The starting design was an 82-residue minibinder modelled against 6-carboxy-5,6,7,8-tetrahydropterin synthase. All structures and outcomes here were computed rather than measured, and real binding may differ.

Target sequence: MPIIRATRYHDISCGHRVVDHEGKCQFLHGHNYRVHFHCEADALDHLGRIIDFGVIKSTLCQWLEDNWDHRMVLWHRDPLLPALLVIEPSIVTVPFNPTAENIAAHLLTVVGPQVLPPTVRLVRVVVDETRKCSCEAAI

Starting binder sequence: GIRTYTARVFKVVNGGLILIKTVTFTLDKDNPSEVNDIVVPAKPDDEIIALVFREGESRAVPFGIEVENLNEGEKVVKIREQ

Computed backbone of the complex, before any changes:
Amino acid sequence: MPIIRATRYHDISCGHRVVDHEGKCQFLHGHNYRVHFHCEADALDHLGRIIDFGVIKSTLCQWLEDNWDHRMVLWHRDPLLPALLVIEPSIVTVPFNPTAENIAAHLLTVVGPQVLPPTVRLVRVVVDETRKCSCEAAI
Amino acid sequence: GIRTYTARVFKVVNGGLILIKTVTFTLDKDNPSEVNDIVVPAKPDDEIIALVFREGESRAVPFGIEVENLNEGEKVVKIREQ
């Protein structure tokens, strides 16, 4: 039996920094992230689909728009967080150091199950951080 | 068109932020590779944070930011739109 997946991407502009990084990622800076969502289902629906692509848009893509797009995303344990919140109250906090790897894993394991219909699973997330660099998380 | 931004550059001191420079600059949307360089007083081991704001807005915009040592007493903050 073939593996059948439905895929959609979504773009966000997001700032972050990686705590204790030895290089460029130690600075608070932005990326245009492209996030690719790969979904599977227990069975195709009566029209032969995994899910309506509009539902991927209204769930996964909309979550990114509502939560991270045009925001600075910082680890809740970032030592600079208290000082930065005074200057930029709109900072979003996450329970992980916001590397591209951890971002992909969080979308896969936390956000996907929260927002998708119960018959649809998010099985792979690819995060393009730059034109040349990407990370993925998969089940 | 021309878009106006303000960069606020801070030095990290004892877990806090001290504002060391505010610079207003413009970028032309017809030149998306444009880089704005800001020279600030900083020692090589100083940690620098920069926030960039679009004219008339209070929320910082995610920008490409790199910080490099220029000499023993200065760093350059390189700012580019995405």

The binder's strands lay against a helical patch of the target. Binder Phe10 and Leu51 met target Ile87, binder Val12 met target Leu80, and binder Leu17 covered target Ala83, Leu84 and Ile87. Binder Ile49 bridged target Leu28 and Leu80, and binder Glu47 formed a salt bridge with target Arg17.

The binder loop from Arg59 to Phe63 ran past target Ser90, Glu88, His70 and Ser13 to Gly15, making backbone hydrogen bonds to target Glu88 and Gly30. Beyond it, binder Ile65, Val67 and Gln82 rested on target His29, Phe27 and Asn32, respectively. Each variant was compared with the parent sequence, meaning the best design up to that point.

## Variant 1: F10I/R59N/G64R

Binder Phe10 had rested on target Ile87, binder Arg59 on target Ser90 near the like-charged Arg71, and binder Gly64 had grazed target Gly30. The predicted change in binding was a large decrease. The variant could not be placed reliably. A lost aromatic contact or crowding at position 64 may have contributed, but the three replacements could not be separated.

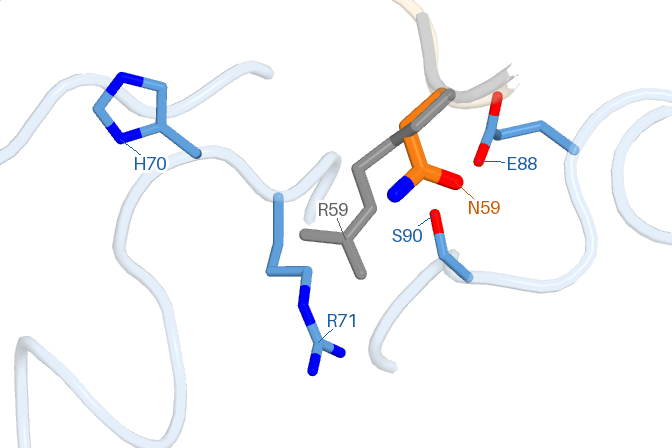
R59N overlaid on the parent's pose, with the old side chain gray, the new one orange, and target His70, Arg71, Glu88 and Ser90 blue. Throughout, dashed lines are the polar contacts of just the one model drawn; the description keeps to bonds found in a majority of the models.

## Variant 2: E47N/L51A/R59G

Binder Glu47 had paired with target Arg17, while binder Leu51 and Arg59 had touched target Ile87 and Ser90. The computed verdict on binding was strongly unfavorable, and no dependable complex emerged. Removing a charge, trimming a hydrophobic side chain and loosening a loop could each have been costly.

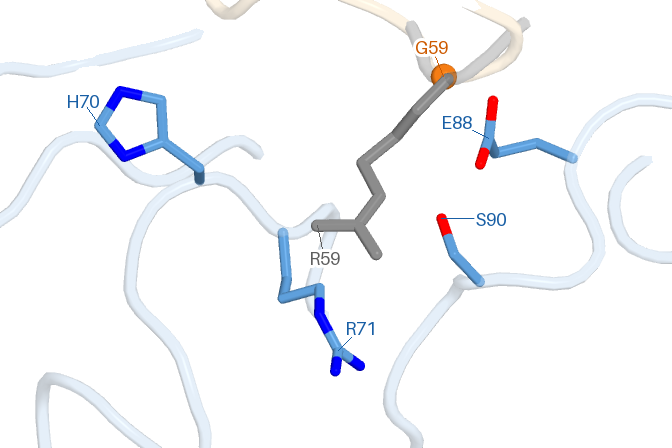
R59G overlaid on the parent's pose beside target His70, Arg71, Glu88 and Ser90.

## Variant 3: I49F/R59V/A60M

Binder Ile49 had contacted target Leu28 and Leu80, and binder Arg59 and Ala60 had lain against target Ser90 and Glu88. In predicted binding, this variant lost by a wide margin. Its position on the target was uncertain. Phenylalanine may have been too bulky at position 49, although either loop replacement could also have been responsible.

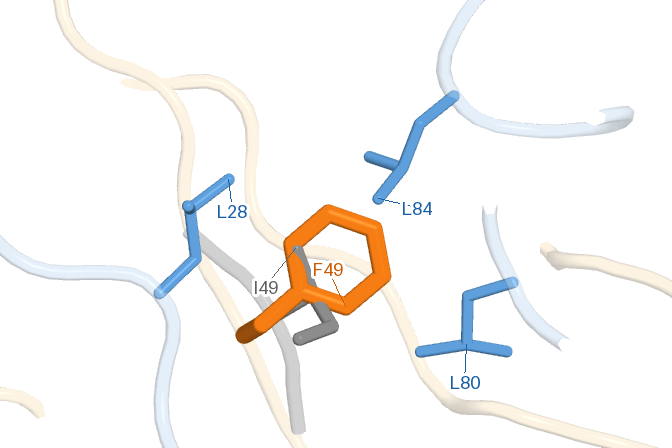
I49F overlaid on the parent's pose among target Leu28, Leu80 and Leu84.

## Variant 4: L51K

Binder Leu51 had packed against target Ile87. With lysine in its place, binding was expected to fall sharply, and the model found no convincing arrangement of the two proteins. The likely reason was the cost of pulling a charged group out of water and onto a hydrophobic surface.

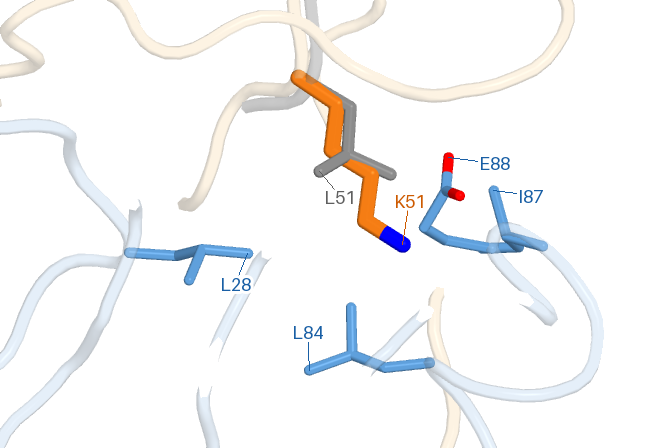
L51K overlaid on the parent's pose near target Leu28, Leu84, Ile87 and Glu88.

## Variant 5: V61E

Val61, in the binder loop, had only brushed target Met72. The modelled effect on binding was an improvement, and V61E entered the parent sequence.

Glu61 made just glancing contact with target His70 and Met72. Nearby, binder Arg59 gained packing against target Arg71, while binder Ala60 and Pro62 lost theirs against target Glu88 and Gly15. These shifts did not clearly explain the gain, though a polar residue may have suited this lightly contacting position better than valine.

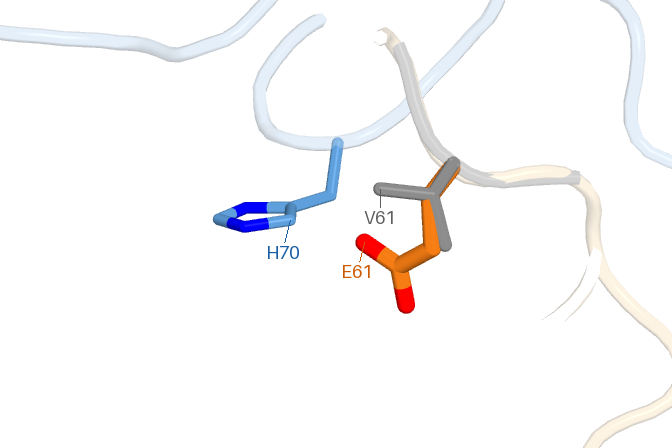
V61E beside target His70.

## Variant 6: L17Y

Leu17, on the binder's second strand, had covered target Ala83, Leu84 and Ile87. The prediction was a large decrease in binding. No trustworthy placement was obtained, possibly because tyrosine's long, hydroxyl-tipped side chain fitted poorly against this nonpolar patch.

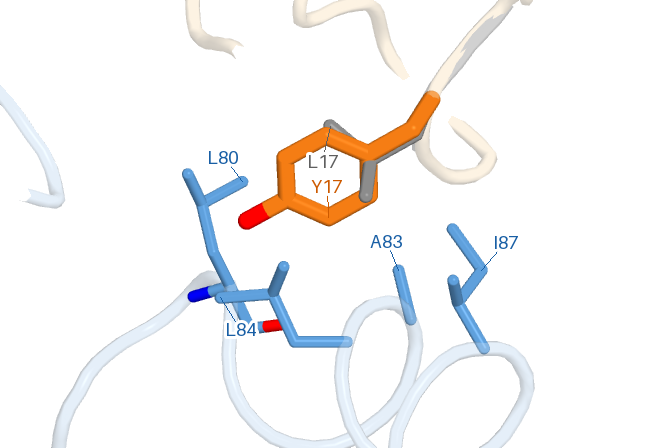
L17Y overlaid on the parent's pose against target Leu80, Ala83, Leu84 and Ile87.

## Variant 7: V12A/E61Q/Q82I

Binder Val12 had touched target Leu80, and binder Glu61 had skimmed target His70 and Met72. In this parent, binder Gln82 lay along target Gly30, His31 and Asn32, hydrogen bonding to the backbone of the last two. The verdict on predicted binding was favorable, and all three replacements were carried forward.

Ala12 and Gln61 kept much the same contacts. Ile82 covered the same three target residues, with a hydrogen bond from its own backbone to Asn32. A nonpolar side chain may have packed better on that strand, but no single replacement could be credited.

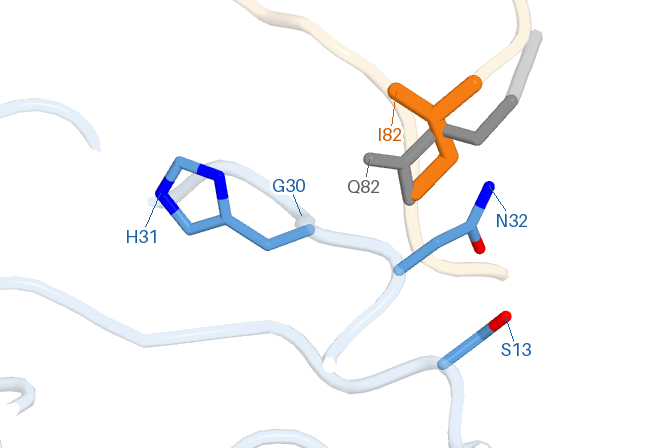
Q82I beside target Ser13, Gly30, His31 and Asn32.

## Variant 8: R59L/P62Q/F63A

Binder Arg59 had touched target Arg71 and Ser90, and binder Pro62 had nestled against target Ser13, Cys14 and His70. Binder Phe63 had shared a backbone hydrogen bond with target Gly30. This combination was a heavy loser in computed binding and had no well-defined docking position. Alanine can make the same backbone bond, so lost proline packing or an altered loop shape seemed more plausible causes.

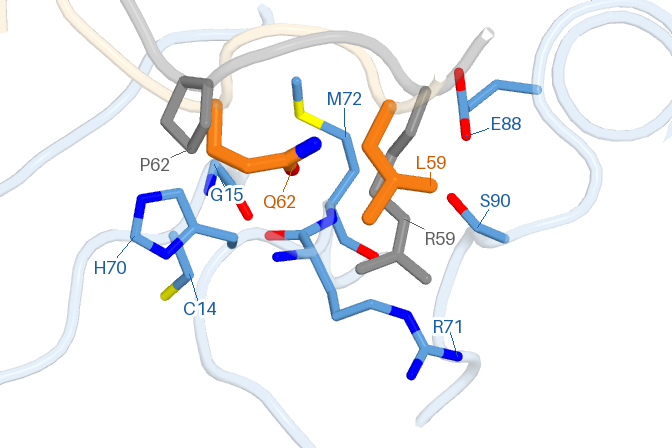
R59L and P62Q overlaid on the parent's pose with target Cys14, Gly15, His70, Arg71, Met72, Glu88 and Ser90.

## Variant 9: I49L

Binder Ile49 had spanned target Leu28 and Leu80. Once it became leucine, binding was predicted to go down. Leu49 only grazed target Leu80 and Leu84, and binder Ile65 lost its contact with target His29. The two side chains are the same size, so isoleucine's branching near the backbone, which also suits strands, probably mattered.

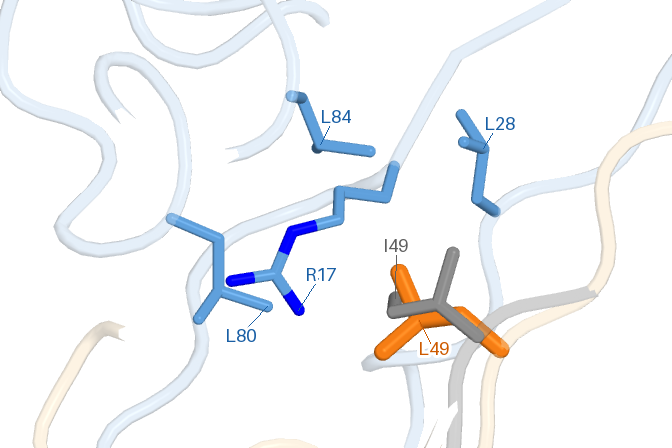
I49L among target Arg17, Leu28, Leu80 and Leu84.

## Variant 10: L17G

This replacement removed the binder side chain that lay over target Ala83, Leu84 and Ile87. Against the parent sequence, the expected effect was a large reduction in binding. The model could not settle on a bound arrangement. Glycine presumably left the hydrophobic patch uncovered and may also have destabilized the strand.

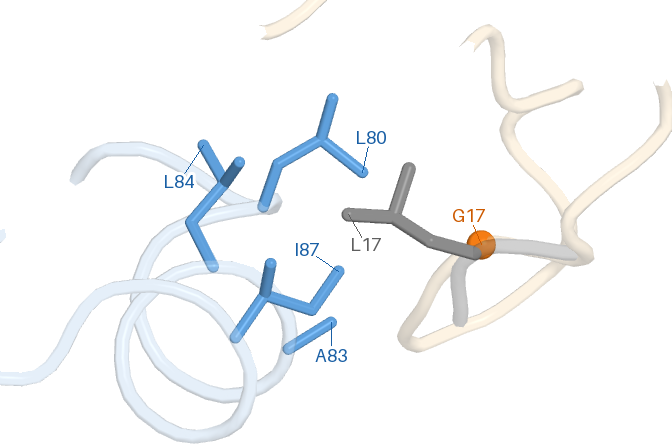
L17G overlaid on the parent's pose against target Leu80, Ala83, Leu84 and Ile87.

## Variant 11: F53W

Phe53, on the binder's fourth strand, had scarcely reached target Ile87 and Glu88. The computed change in binding was an increase, and F53W joined the parent sequence. Trp53 packed against target Ile87. Its larger ring probably closed a gap, extending the hydrophobic cover already supplied by binder Phe10 and Leu51.

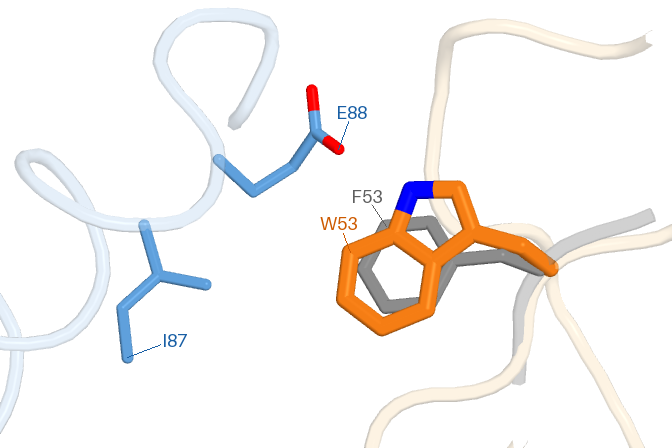
F53W beside target Ile87 and Glu88.

## Variant 12: G16I/A60N/V67W

Binder Gly16 had lightly touched target Leu80 and Ala83. Binder Ala60 had held target Glu88 through packing and a backbone hydrogen bond, and binder Val67 had rested on target Phe27. The modelled binding verdict was strongly unfavorable.

Ile16 made no consistent target contact, while Asn60 and Trp67 kept their predecessors' partners. The contacts therefore did little to explain so large a drop. Replacing glycine may have strained the backbone next to binder Leu17.

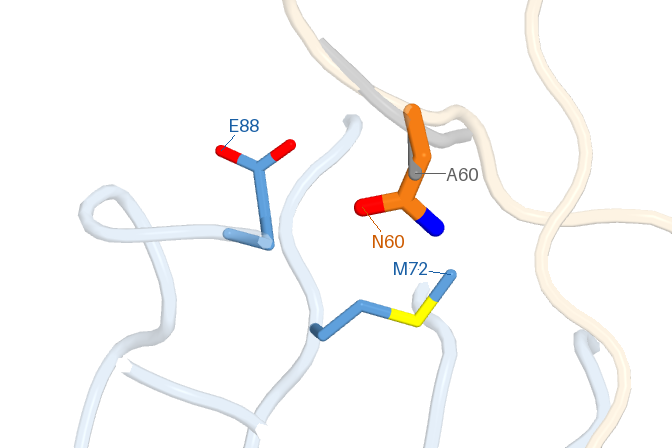
A60N beside target Met72 and Glu88.

## Variant 13: Q61E

Binder Gln61 had come to rest against target His70. Restoring glutamate was roughly a draw in predicted binding, so the parent sequence kept glutamine.

Glu61 hydrogen bonded to target His70, and binder Glu66 gained packing and a salt bridge with target Lys24. The cost of shedding water may have offset these polar contacts. The tie also suggested that the gain in variant 7 had come from V12A, Q82I or both.

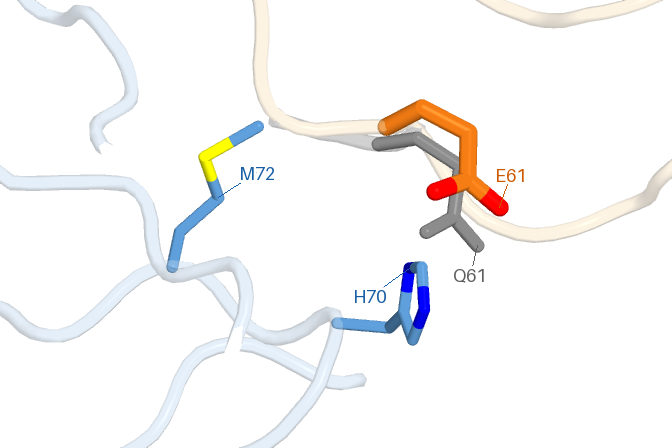
Q61E beside target His70 and Met72.

## Variant 14: L17F/S58T/Q61H

In this parent, binder Leu17 covered target Leu80, Ala83 and Leu84, binder Ser58 brushed target Glu88, and binder Gln61 met target His70. With all three replaced, binding was expected to drop steeply.

Phe17 additionally reached target Ile87, while Thr58 and His61 made only faint contacts. Binder Leu51 and Glu66 picked up target Leu28 and Lys24. However, the salt bridge to target Arg17 disappeared, and binder Ala12 and Ile49 lost target Leu80 and Leu28, respectively. The larger ring may have levered the sheet out of position, consistent with L17Y, although it was not tested alone.

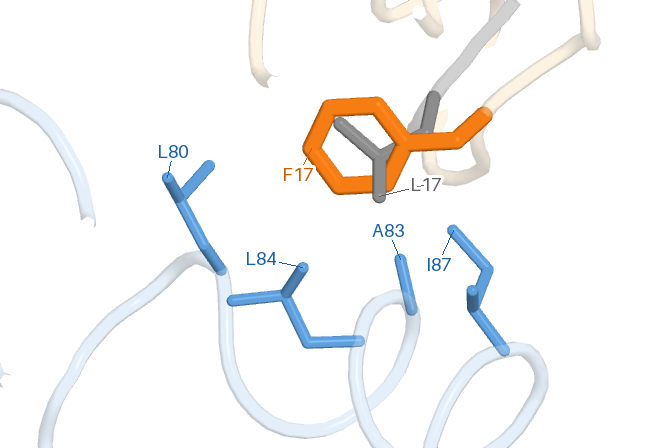
L17F against target Leu80, Ala83, Leu84 and Ile87.

## Variant 15: E47D/L51M/P62T

Binder Glu47 had paired with target Arg17, binder Leu51 had met target Ile87, and binder Pro62 had fitted against target Ser13 to Gly15 and His70. The variant lost heavily in predicted binding, and its placement was unreliable. A shorter acid, a more flexible hydrophobic side chain and a less rigid loop were all possible causes.

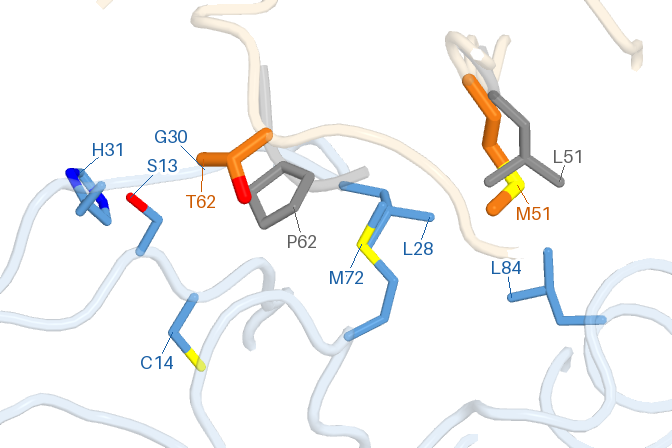
P62T and L51M overlaid on the parent's pose with target Ser13, Cys14, Leu28, Gly30, His31, Met72 and Leu84.

## Variant 16: A60I

Binder Ala60 had touched target Glu88 and hydrogen bonded to it through the backbone. The modelled effect on binding was a reduction relative to the parent sequence. Ile60 kept both interactions and added target Met72, while binder Leu51 gained target Leu84. The contacts did not explain the decline, but a bulky, branched residue may have strained the loop.

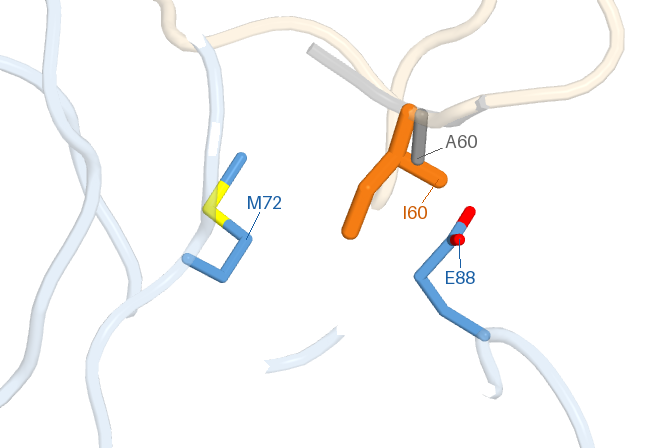
A60I beside target Met72 and Glu88.

## Variant 17: V67I

Val67, on the binder's fifth strand, had leaned on target Phe27. Predicted binding showed essentially no change, and valine was retained. Ile67 met the same ring, so its extra carbon apparently added little useful packing.

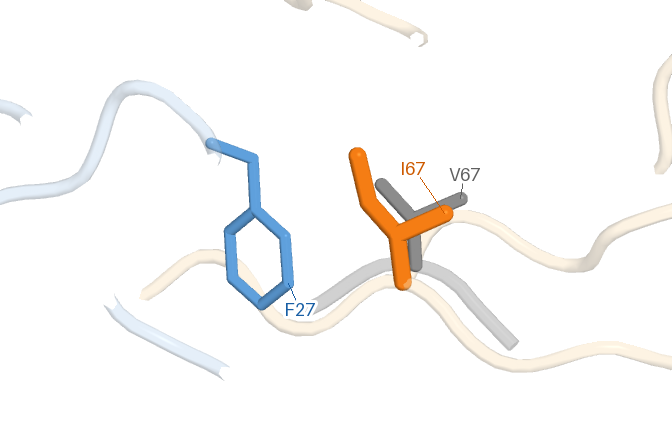
V67I beside target Phe27.

## Variant 18: G15I

Gly15, in the loop before the binder's second strand, had just reached target Pro79, Leu80 and Ala83. The computed verdict on binding was strongly unfavorable, with no credible bound structure. Isoleucine may have collided with the target or resisted a turn shape that glycine adopts easily.

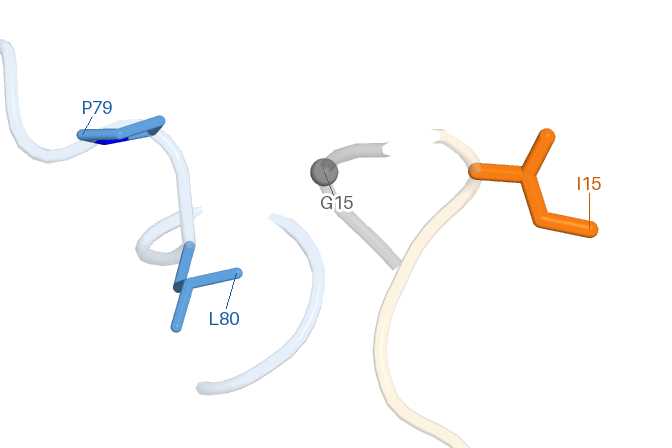
G15I overlaid on the parent's pose near target Pro79 and Leu80.

## The final design and what the target favored

The best design was variant 11, which carried V12A/F53W/V61Q/Q82I relative to the start. Its predicted binding was far better than the starting design's, and its interface was modelled with confidence.

Final binder sequence: GIRTYTARVFKAVNGGLILIKTVTFTLDKDNPSEVNDIVVPAKPDDEIIALVWREGESRAQPFGIEVENLNEGEKVVKIREI

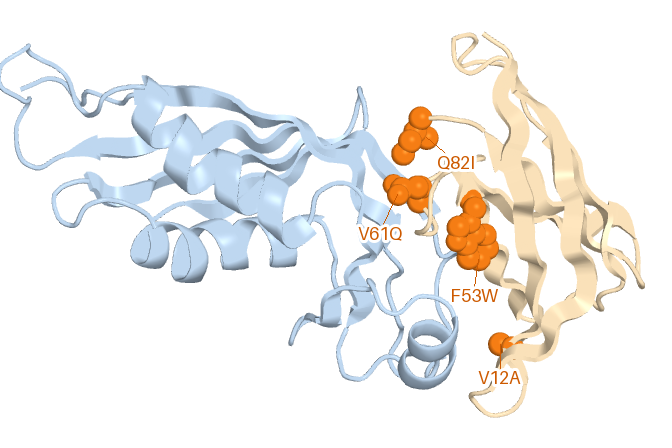
The whole final complex, with the target pale blue, the binder pale orange and the side chains that differ from the start as orange spheres.

The predictions favored a closely fitted hydrophobic face over target Leu28, Leu80, Ala83, Leu84 and Ile87. On the binder, this meant leucine at 17, isoleucine at 49, and Phe10, Leu51 and Trp53 gathered around target Ile87, with alanine sufficient at 12. Binder Glu47 paired with target Arg17 beside this face, although its contribution was never isolated.

In the binder loop, the predictions favored a small Ala60 and either glutamine or glutamate at 61. The best design also retained Pro62 and the backbone hydrogen bonds to target Glu88 and Gly30. Further along, binder Ile65 and Ile82 lay on the target strand from His29 to Asn32, and valine or isoleucine at binder position 67 served about equally against target Phe27.

In the binder, the predictions argued against lysine at 51, glycine or tyrosine (and possibly phenylalanine) at 17, leucine at 49, and isoleucine at 15 or 60. Added bulk helped at 53, where it appeared to close a hydrophobic gap, but extra contacts alone did not reliably improve predicted binding.